The surface that the binder covered on the bacterial spore protein SP21 consisted of short stretches of strand and the loops beside them. It offered a mixed chemistry: acidic side chains, arginines, and a patch of glycine, alanine and proline. The binder was an antibody Fv, and the structures and outcomes below were all computed, with the effect of each replacement inferred from how a predicted interface was rated rather than from any experiment.

Target sequence: MRYRRLTYTYTVTTSLPPWETFARPSVPPTHAWRPDADVFETREAYTVIVDLAGVTEDEVELLLYPNALVVQGARRPPRQEADGVYHVAGIRYGPFRLEVGFASAVVAERVTAHLERGMLRIELPKVGGAR

Starting design: VH: EVKLHQSGAELVNPGASVKISCKAPGYSYKKGRMEWVKQRPGHGLEWIGEINLRNGNTNYNEKFKDKATFTADTSSNTAYMQLSSLTSDDSAVYYCAKRPFRYWGQGTTVTVSS VL: DIELTQSPSSMYASLGERVTITCKASQDIGFFLNWFQQKPGKSPKTLIYHGNMLMDGVPSRFSGSGSGQDYSLIISSLEFEDMGIYYCLQTLHDPTTFGGGTKLELK

A model of the two together, with the target as the first chain:
Amino acid sequence: MRYRRLTYTYTVTTSLPPWETFARPSVPPTHAWRPDADVFETREAYTVIVDLAGVTEDEVELLLYPNALVVQGARRPPRQEADGVYHVAGIRYGPFRLEVGFASAVVAERVTAHLERGMLRIELPKVGGAR
Amino acid sequence: EVKLHQSGAELVNPGASVKISCKAPGYSYKKGRMEWVKQRPGHGLEWIGEINLRNGNTNYNEKFKDKATFTADTSSNTAYMQLSSLTSDDSAVYYCAKRPFRYWGQGTTVTVSS
Amino acid sequence: DIELTQSPSSMYASLGERVTITCKASQDIGFFLNWFQQKPGKSPKTLIYHGNMLMDGVPSRFSGSGSGQDYSLIISSLEFEDMGIYYCLQTLHDPTTFGGGTKLELK
């Protein structure tokens, strides 16, 4: 049985209002890999879930902009003996970067993040989303 | 932009101790490792070690293990470095930086008088 | 410990010139390399992190390239404000280590 594989180049287009130009995501470097992620939205908040297997929390950096989030850092390769050879080297290591744009502005002071079992969960409350 | 704020310059006697502070922004998602670096005039930079601001765990360069002691107040995102038994070789500018060295503190000059 | 060897140790260059500063690591550091600038009496300012990631607010004339053991900082068209000392550093293996610096002066 043959599987059809779909490869996505995920590019988040930030839709910032013209009056919020003092901060914006930078263009990602070509060697950085992009982690897979889900973005979930309620009336009150965004939830971003990022697959970062093998990454420790202190290796993750969040850059928060009024209408965008950048998740970046690095996944460290395992140390290997100098006289060994890889037969397969399929795991992406080194720097990574993910950019996520939001239609609604978020409250930076209330953003939380938790990395557990390789999954980074970020909660971003919206401006004006309080009950 | 992350701003790291270090305590002010110190003029101290040989044999004394000094404690330098470095404060980072207090957002919970920005806790990480604080790095300490020594720069002497006309010499290169040397990594002293690091402290994890979330849990207080330390990692020292073996060269500085008996010279520097790191502590942290995790509730305020403030790291501290104490330098003990000061000699003229300890006269330097000391920087904090947030791993992976994207942001640096302004530096703290320590001058050990003769 | 990983040694970082910068070249040249100092150089003179003209305005508008393309400048290349190199950093060679004693072993593969897998893009765990930063470039920072330091002006006299000032604190370090990171330009490039993780090989070629440009810090916000750093002019696009700065770029990083390279992989493995060999990395370069490139200034595509030198400006007066670019004078200072440039350093590389690696964060893959403890202890974190620094290059010896490259002093860039206007010709």
């Amino acid at each position: 049985m043959r599987y059809r594989r779909l490869t996505y180049t995920y590019t988040v287009t930030t839709s910032l209002p013209p009056w919020e130009t003092f901060a914006r995501p930078s263009v990602p470097p070509t060697h950085a890999w992009r982690p897979d992620a889900d973005v979930f939205e309620t009336r009150e908040a965004y939830t971003v879930i990022v697959d970062l297997a093998g990454v420790t929390e202190d290796e993750v950096e969040l850059l928060l902009y009024p209408n965008a989030l950048v998740v970046q850092g690095a996944r460290r390769p395992p140390r290997q003996e100098a006289d060994g050879v890889y037969h397969v080297a399929g795991i992406r290591y080194g720097p990574f970067r993910l950019e996520v744009g939001f239609a609604s502005a978020v409250v930076a002071e209330r953003v939380t993040a938790h990395l557990e079992r390789g999954m980074l969960r970020i909660e971003l409350p919206k401006v004006g989303g309080a009950r | 932009e992350v701003k790291l704020h270090q305590s002010g310059a110190e003029l101290v006697n040989p044999g004394a101790s000094v404690k330098i502070s470095c404060k980072a922004p207090g957002y919970s998602y920005k806790k990480g490792r604080m790095e300490w670096v020594k720069q002497r005039p006309g010499h290169g930079l040397e990594w002293i070690g690091e402290i994890n601001l979330r849990n207080g765990n330390t990692n020292y360069n073996e060269k500085f293990k008996d010279k520097a002691t790191f502590t942290a107040d995790t509730s305020s995102n403030t790291a501290y470095m104490q330098l003990s038994s000061l000699t003229s070789d300890d006269s330097a500018v000391y920087y904090c930086a947030k791993r992976p060295f994207r942001y640096w503190g302004q530096g703290t000059t320590v001058t050990v008088s003769s | 410990d990983i040694e970082l060897t910068q070249s040249p140790s100092s150089m003179y260059a003209s305005l508008g010139e393309r400048v290349t500063i190199t950093c060679k690591a004693s072993q593969d550091i897998g893009f765990f390399l930063n470039w920072f600038q330091q002006k006299p009496g000032k604190s370090p300012k990171t330009l490039i992190y993780h090989g070629n990631m440009l810090m916000d607010g750093v002019p696009s004339r700065f770029s990083g390239s390279g992989s493995g053991q060999d990395y370069s900082l490139i200034i595509s068209s030198l400006e007066f404000e670019d004078m200072g000392i440039y350093y590389c550093l690696q964060t893959l293996h403890d202890p974190t280590t620094f290059g010896g610096g490259t002093k860039l002066e206007l010709k």

Binder residues carry H: for the heavy chain or L: for the light chain, numbered sequentially along each rather than by an antibody scheme. Target residues carry no prefix.

In the starting model, L:Phe32 lay against Ala74, Arg76, Pro77 and Gly94, and L:Phe31 against His31 and Pro95. The heavy chain formed salt bridges, from H:Arg54 to Glu57 and from H:Arg102 to Glu61, while H:Arg99 sat near the like charge of Arg76. This served as the initial working design, the best so far, on which each variant was built and against which it was judged.

Replacing the framework residue L:Tyr49 with Ile left predicted affinity about the same. The tyrosine had only grazed Gln72, and the isoleucine made no lasting contact, so there was probably little to lose. The binder shifted, giving H:Arg99 salt bridges to Asp58 and Glu59 and bringing L:Met53 onto Pro95, but without net benefit. The working design was unchanged.

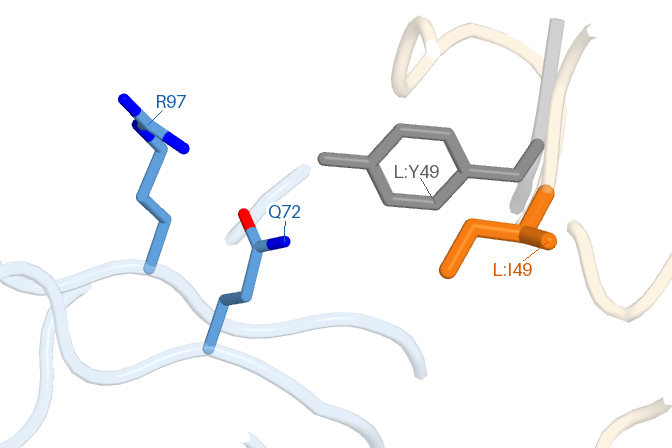
L:Tyr49 to Ile near Gln72 and Arg97, with the old side chain in gray, the new one in orange and target residues in blue. Dashes in these pictures mark polar contacts in a single prediction; the text follows the consensus of the predictions, so the two can differ.

The variant with L:Leu92 to Gly, in CDR-L3, was predicted to bind more weakly and was dropped. The leucine had rested on Pro77, and with glycine the binder could not be placed reliably. Glycine both removes the side chain and frees the backbone, so a looser loop may have mattered as much as the missing contact.

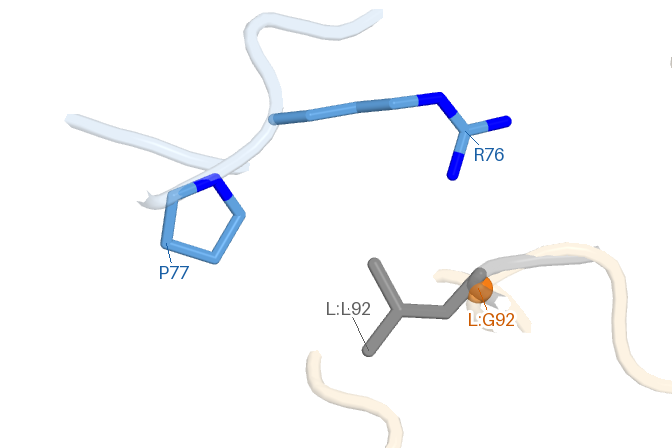
L:Leu92 to Gly near Arg76 and Pro77, with the variant laid onto the earlier design's pose.

In CDR-L1, L:Phe31 to Lys together with L:Phe32 to Trp gave a predicted loss. Both phenylalanines had lain on the proline-containing patch, and the variant had no dependable binding arrangement. Lysine brings a charge and tryptophan extra bulk, either of which might fit poorly there, but their effects could not be separated. Neither was kept.

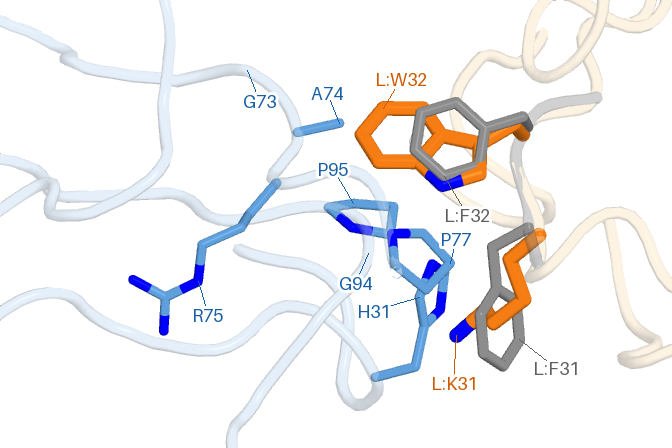
L:Phe31 to Lys and L:Phe32 to Trp, laid onto the earlier design's pose near His31, Ala74, Pro77, Gly94 and Pro95.

L:Tyr49 to Leu, paired with L:Asp56 to Trp in CDR-L2, was expected to reduce affinity. The tyrosine had been marginal and the aspartate had no regular partner, so the old contacts did not explain the result, and the new placement was too uncertain to interpret. The pair was discarded.

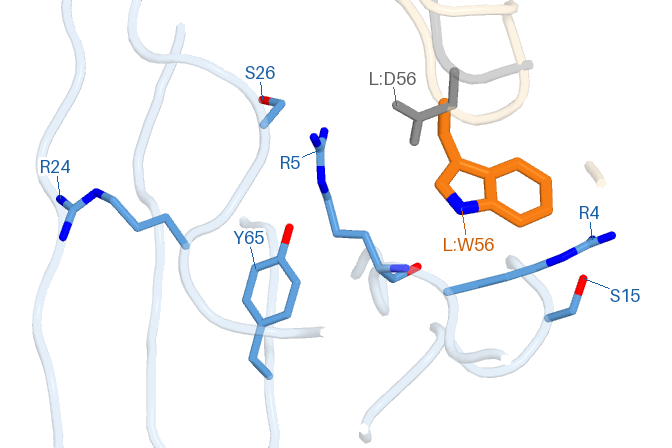
L:Asp56 to Trp, with target residues including Arg4, Arg5, Arg24 and Tyr65.

H:Asn52 to His, in CDR-H2, made no appreciable difference to predicted binding. Neither side chain held a contact with the target, which may be why the exchange was tolerated. H:Arg99 picked up a salt bridge to Glu59, again without benefit, and the asparagine stayed.

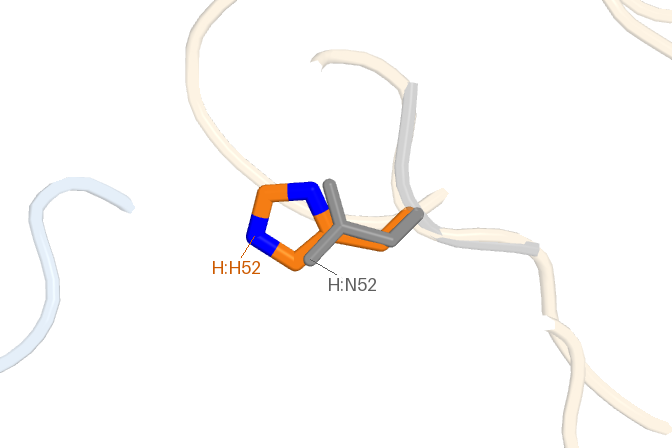
H:Asn52 to His, with the old binder laid onto the new pose and no target residue close enough to draw.

With H:Tyr27 to Arg in CDR-H1 and L:Leu92 to Tyr, predicted affinity held level. The arginine just reached Glu109, whereas its predecessor had no steady partner. In a shifted pose, L:Tyr92 preserved the packing on Pro77 and made a backbone hydrogen bond to Arg76. An aromatic ring thus seemed an acceptable partner for the proline, but the pair was not adopted.

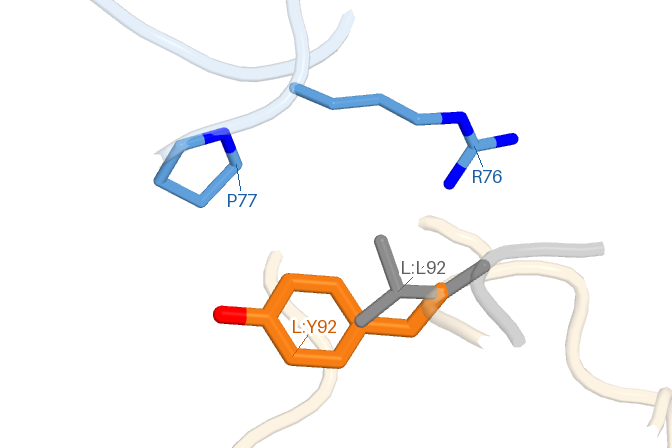
L:Leu92 to Tyr beside Arg76 and Pro77.

Combining H:Arg102 to Trp in CDR-H3 with L:Leu92 to Glu produced neither a predicted gain nor a loss. The salt bridge to Glu61 and the packing on Pro77 both disappeared, and neither new residue engaged the target. As the binder moved, L:Phe31 left His31, L:Phe32 left Ala74 and Gly94, and H:Tyr29 met Ala113. These contacts hardly explained a neutral result, though they suggested that lost Pro77 packing was not the whole story for glycine at L:92. The working design remained as it was.

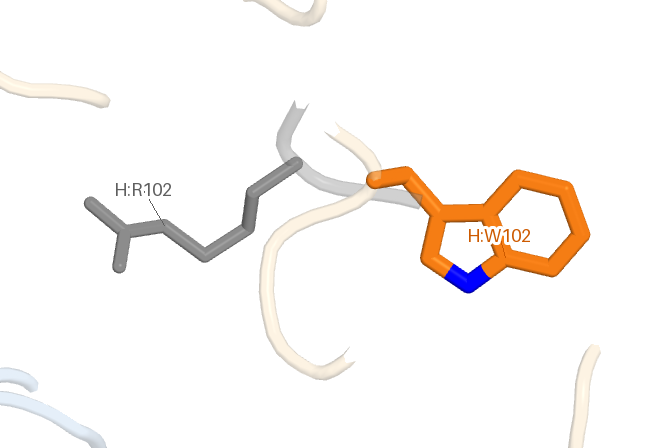
H:Arg102 to Trp, with the old binder laid onto the new pose and no target residue within drawing range.

On its own, L:Phe32 to Tyr was predicted to destabilize the complex. The phenylalanine had fitted among Ala74, Arg76, Pro77 and Gly94, while the variant found no convincing pose. Tyrosine adds only a hydroxyl, so the site plausibly lacked room for it or a partner to satisfy it. The earlier loss involving tryptophan was consistent with limited space, and phenylalanine was retained.

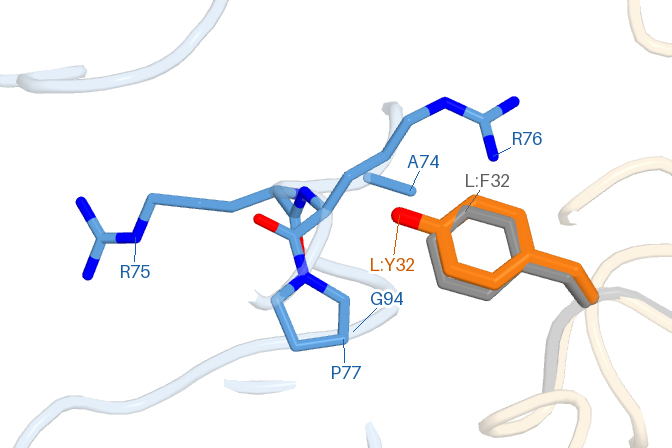
L:Phe32 to Tyr, laid onto the earlier design's pose among Ala74, Arg75, Arg76, Pro77 and Gly94.

The variant carrying L:Gly30 to Ile in CDR-L1 and L:Asn52 to Ser in CDR-L2 was predicted to bind more tightly. Glycine had only skimmed Gly94 and Pro95, whereas isoleucine laid a branched nonpolar side chain on Pro77. Serine kept the asparagine's hydrogen bond to His31 but not its packing. The pose also adjusted, so that L:His93 leaned on Arg79 and the backbone of L:Asp94 hydrogen bonded to it. Covering the proline ring was a plausible source of the gain, although neither replacement was tested alone. Both entered the working design.

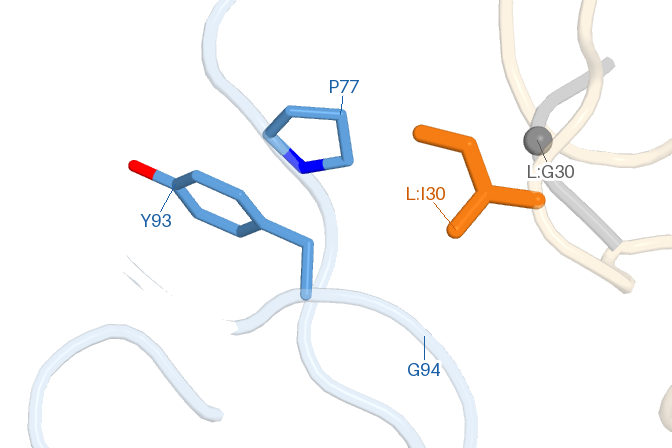
L:Gly30 to Ile next to Pro77, Tyr93 and Gly94.

H:Pro100 to Phe in CDR-H3, made alongside L:Phe31 to Gly, was expected to enhance affinity. The proline had scarcely reached Asp58, but the phenylalanine lay against Glu59 and Arg76, whose side chains offer carbon surface as well as charge. L:Gly31 gave up the packing on His31 and Pro95, retaining only a faint touch on the latter.

The binder resettled, with L:Ser67 against His31, H:Arg99 hydrogen bonded to the backbone of Asp58, and a new hydrogen bond from L:Thr91 to Arg76. A salt bridge from H:Arg33 to Asp58 and a backbone hydrogen bond from L:Leu92 to Arg76 were lost, but so was the close approach of H:Arg99 to Arg76. Relief of that repulsion may have helped, though credit could not be divided between the replacements. Both were carried forward.

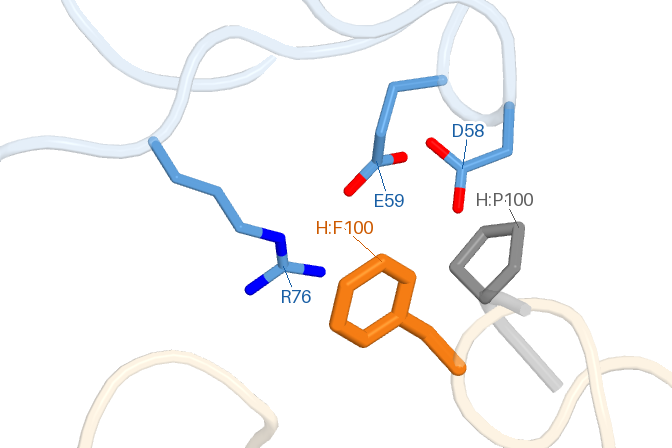
H:Pro100 to Phe beside Asp58, Glu59 and Arg76.

Predicted affinity barely moved with L:Phe32 to Leu and L:Tyr49 to Asn. Leucine touched Gly94 and Pro95 but gave up Ala74, Arg76 and Pro77. L:Tyr49 had by now come to pack and hydrogen bond with Glu61, and asparagine lost that contact. The shifted heavy chain may have compensated, as H:Lys31 met Glu57 and H:Arg33 hydrogen bonded to Thr56 and, through its backbone, to Asp58. A smaller nonpolar residue therefore seemed tolerable at L:32, but neither replacement was kept.

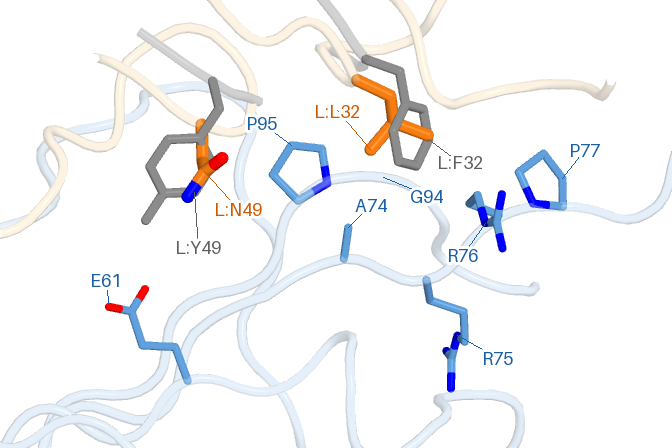
L:Phe32 to Leu and L:Tyr49 to Asn, with target residues including Glu61, Ala74, Arg76, Gly94 and Pro95.

When L:Tyr49 to Trp was combined with L:His50 to Ser in CDR-L2, predicted affinity decreased. Histidine had hydrogen bonded to Glu59 and covered Gly73, Ala74 and Pro95, while the short serine only brushed the last two. Tryptophan traded Glu61 for Glu59 and Gly73. In the altered pose, H:Arg102 took over from H:Arg99 at the Asp58 backbone, and L:Phe32 reached Arg75. Losing the histidine ring was a reasonable explanation, but the bulky tryptophan could also have contributed. The pair was set aside.

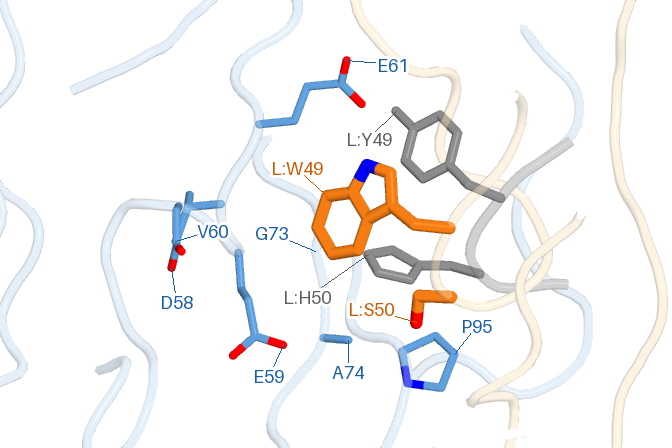
L:Tyr49 to Trp and L:His50 to Ser near Glu59, Glu61, Gly73, Ala74 and Pro95.

H:Lys30 to Asn, in CDR-H1, had no evident effect on predicted affinity. The position had no persistent contact before or after, so removing its charge presumably mattered little. The working design kept lysine.

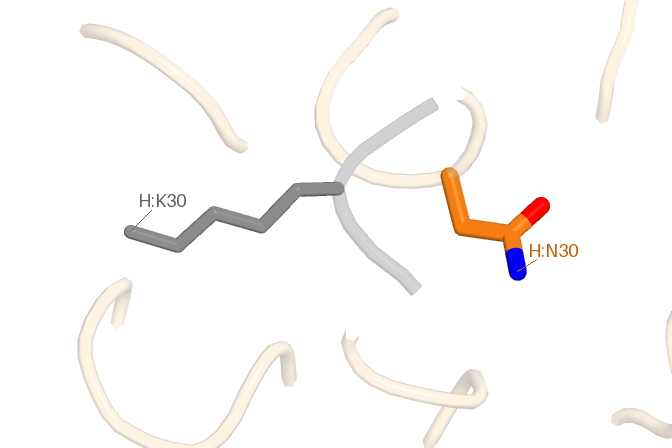
H:Lys30 to Asn, with no target residue near enough to show.

The variant with H:Phe100 to Met was predicted to bind about as tightly as the working design, which retained phenylalanine. The ring had packed against Glu59 and Arg76, while the flexible methionine made only glancing contact with Arg76. The ring was evidently dispensable, so the earlier gain may have owed more to removing proline or to the accompanying L:Gly31.

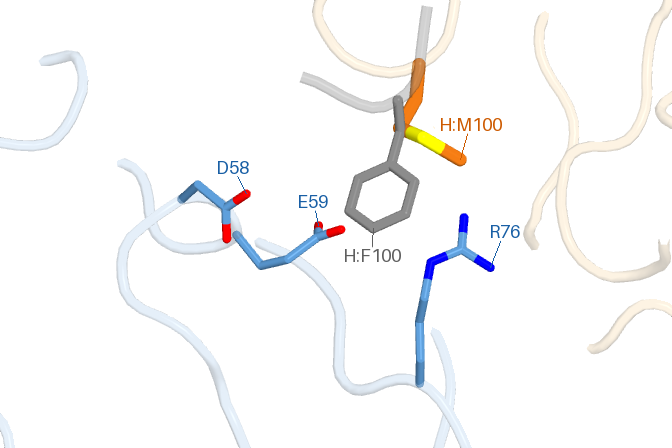
H:Phe100 to Met near Asp58, Glu59 and Arg76.

L:Met53 to Phe, in CDR-L2, was predicted to stabilize the complex. Methionine had packed on Gln72, and phenylalanine extended that contact across Gly73 and Pro95. A flat ring can lie close to the exposed backbone at a glycine and against a proline, which probably accounted for the gain. The backbone of H:Gly32 also acquired a hydrogen bond to Asp58. The replacement was kept.

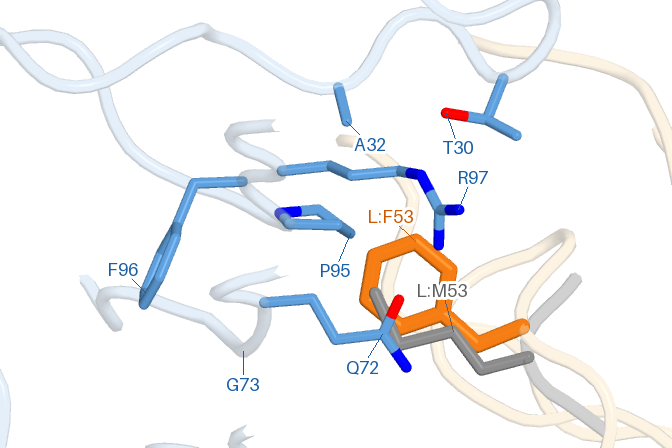
L:Met53 to Phe among target residues including Gln72, Gly73, Pro95 and Arg97.

This gave the best design overall, carrying L:Gly30 to Ile, L:Phe31 to Gly, L:Asn52 to Ser, L:Met53 to Phe and H:Pro100 to Phe. It was predicted to bind far more tightly than the start, although confidence in its modelled interface was only moderate.

Final design: VH: EVKLHQSGAELVNPGASVKISCKAPGYSYKKGRMEWVKQRPGHGLEWIGEINLRNGNTNYNEKFKDKATFTADTSSNTAYMQLSSLTSDDSAVYYCAKRFFRYWGQGTTVTVSS VL: DIELTQSPSSMYASLGERVTITCKASQDIIGFLNWFQQKPGKSPKTLIYHGSFLMDGVPSRFSGSGSGQDYSLIISSLEFEDMGIYYCLQTLHDPTTFGGGTKLELK

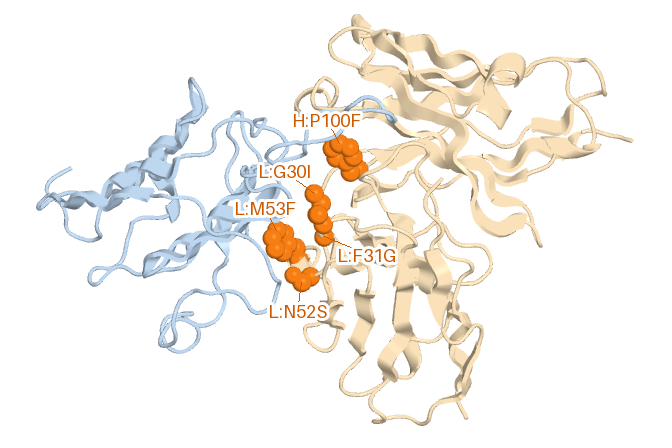
The final complex, with the target in pale blue, the binder in pale orange and side chains that differ from the start as orange spheres.

For this target, the predictions favored nonpolar and ring-shaped side chains over the glycine, alanine and proline patch. Phenylalanine at L:53 had the clearest support, covering Gln72, Gly73 and Pro95. Beside it were histidine at L:50 and phenylalanine at L:32, both on Ala74, with isoleucine at L:30 and leucine at L:92 on Pro77. H:100 accepted either phenylalanine or methionine near Arg76.

Polar partners surrounded this core: H:Gly32 and H:Arg99 at Asp58, H:Arg102 and L:Tyr49 at Glu61, L:Thr91 at Arg76, and L:Asp94 in a salt bridge with Arg79. Added salt bridges alone brought no predicted gain, and the Glu61 contacts appeared negotiable. The predictions argued against anything larger than phenylalanine at L:32, against glycine at L:92 and, less certainly, against shrinking L:50 while enlarging L:49.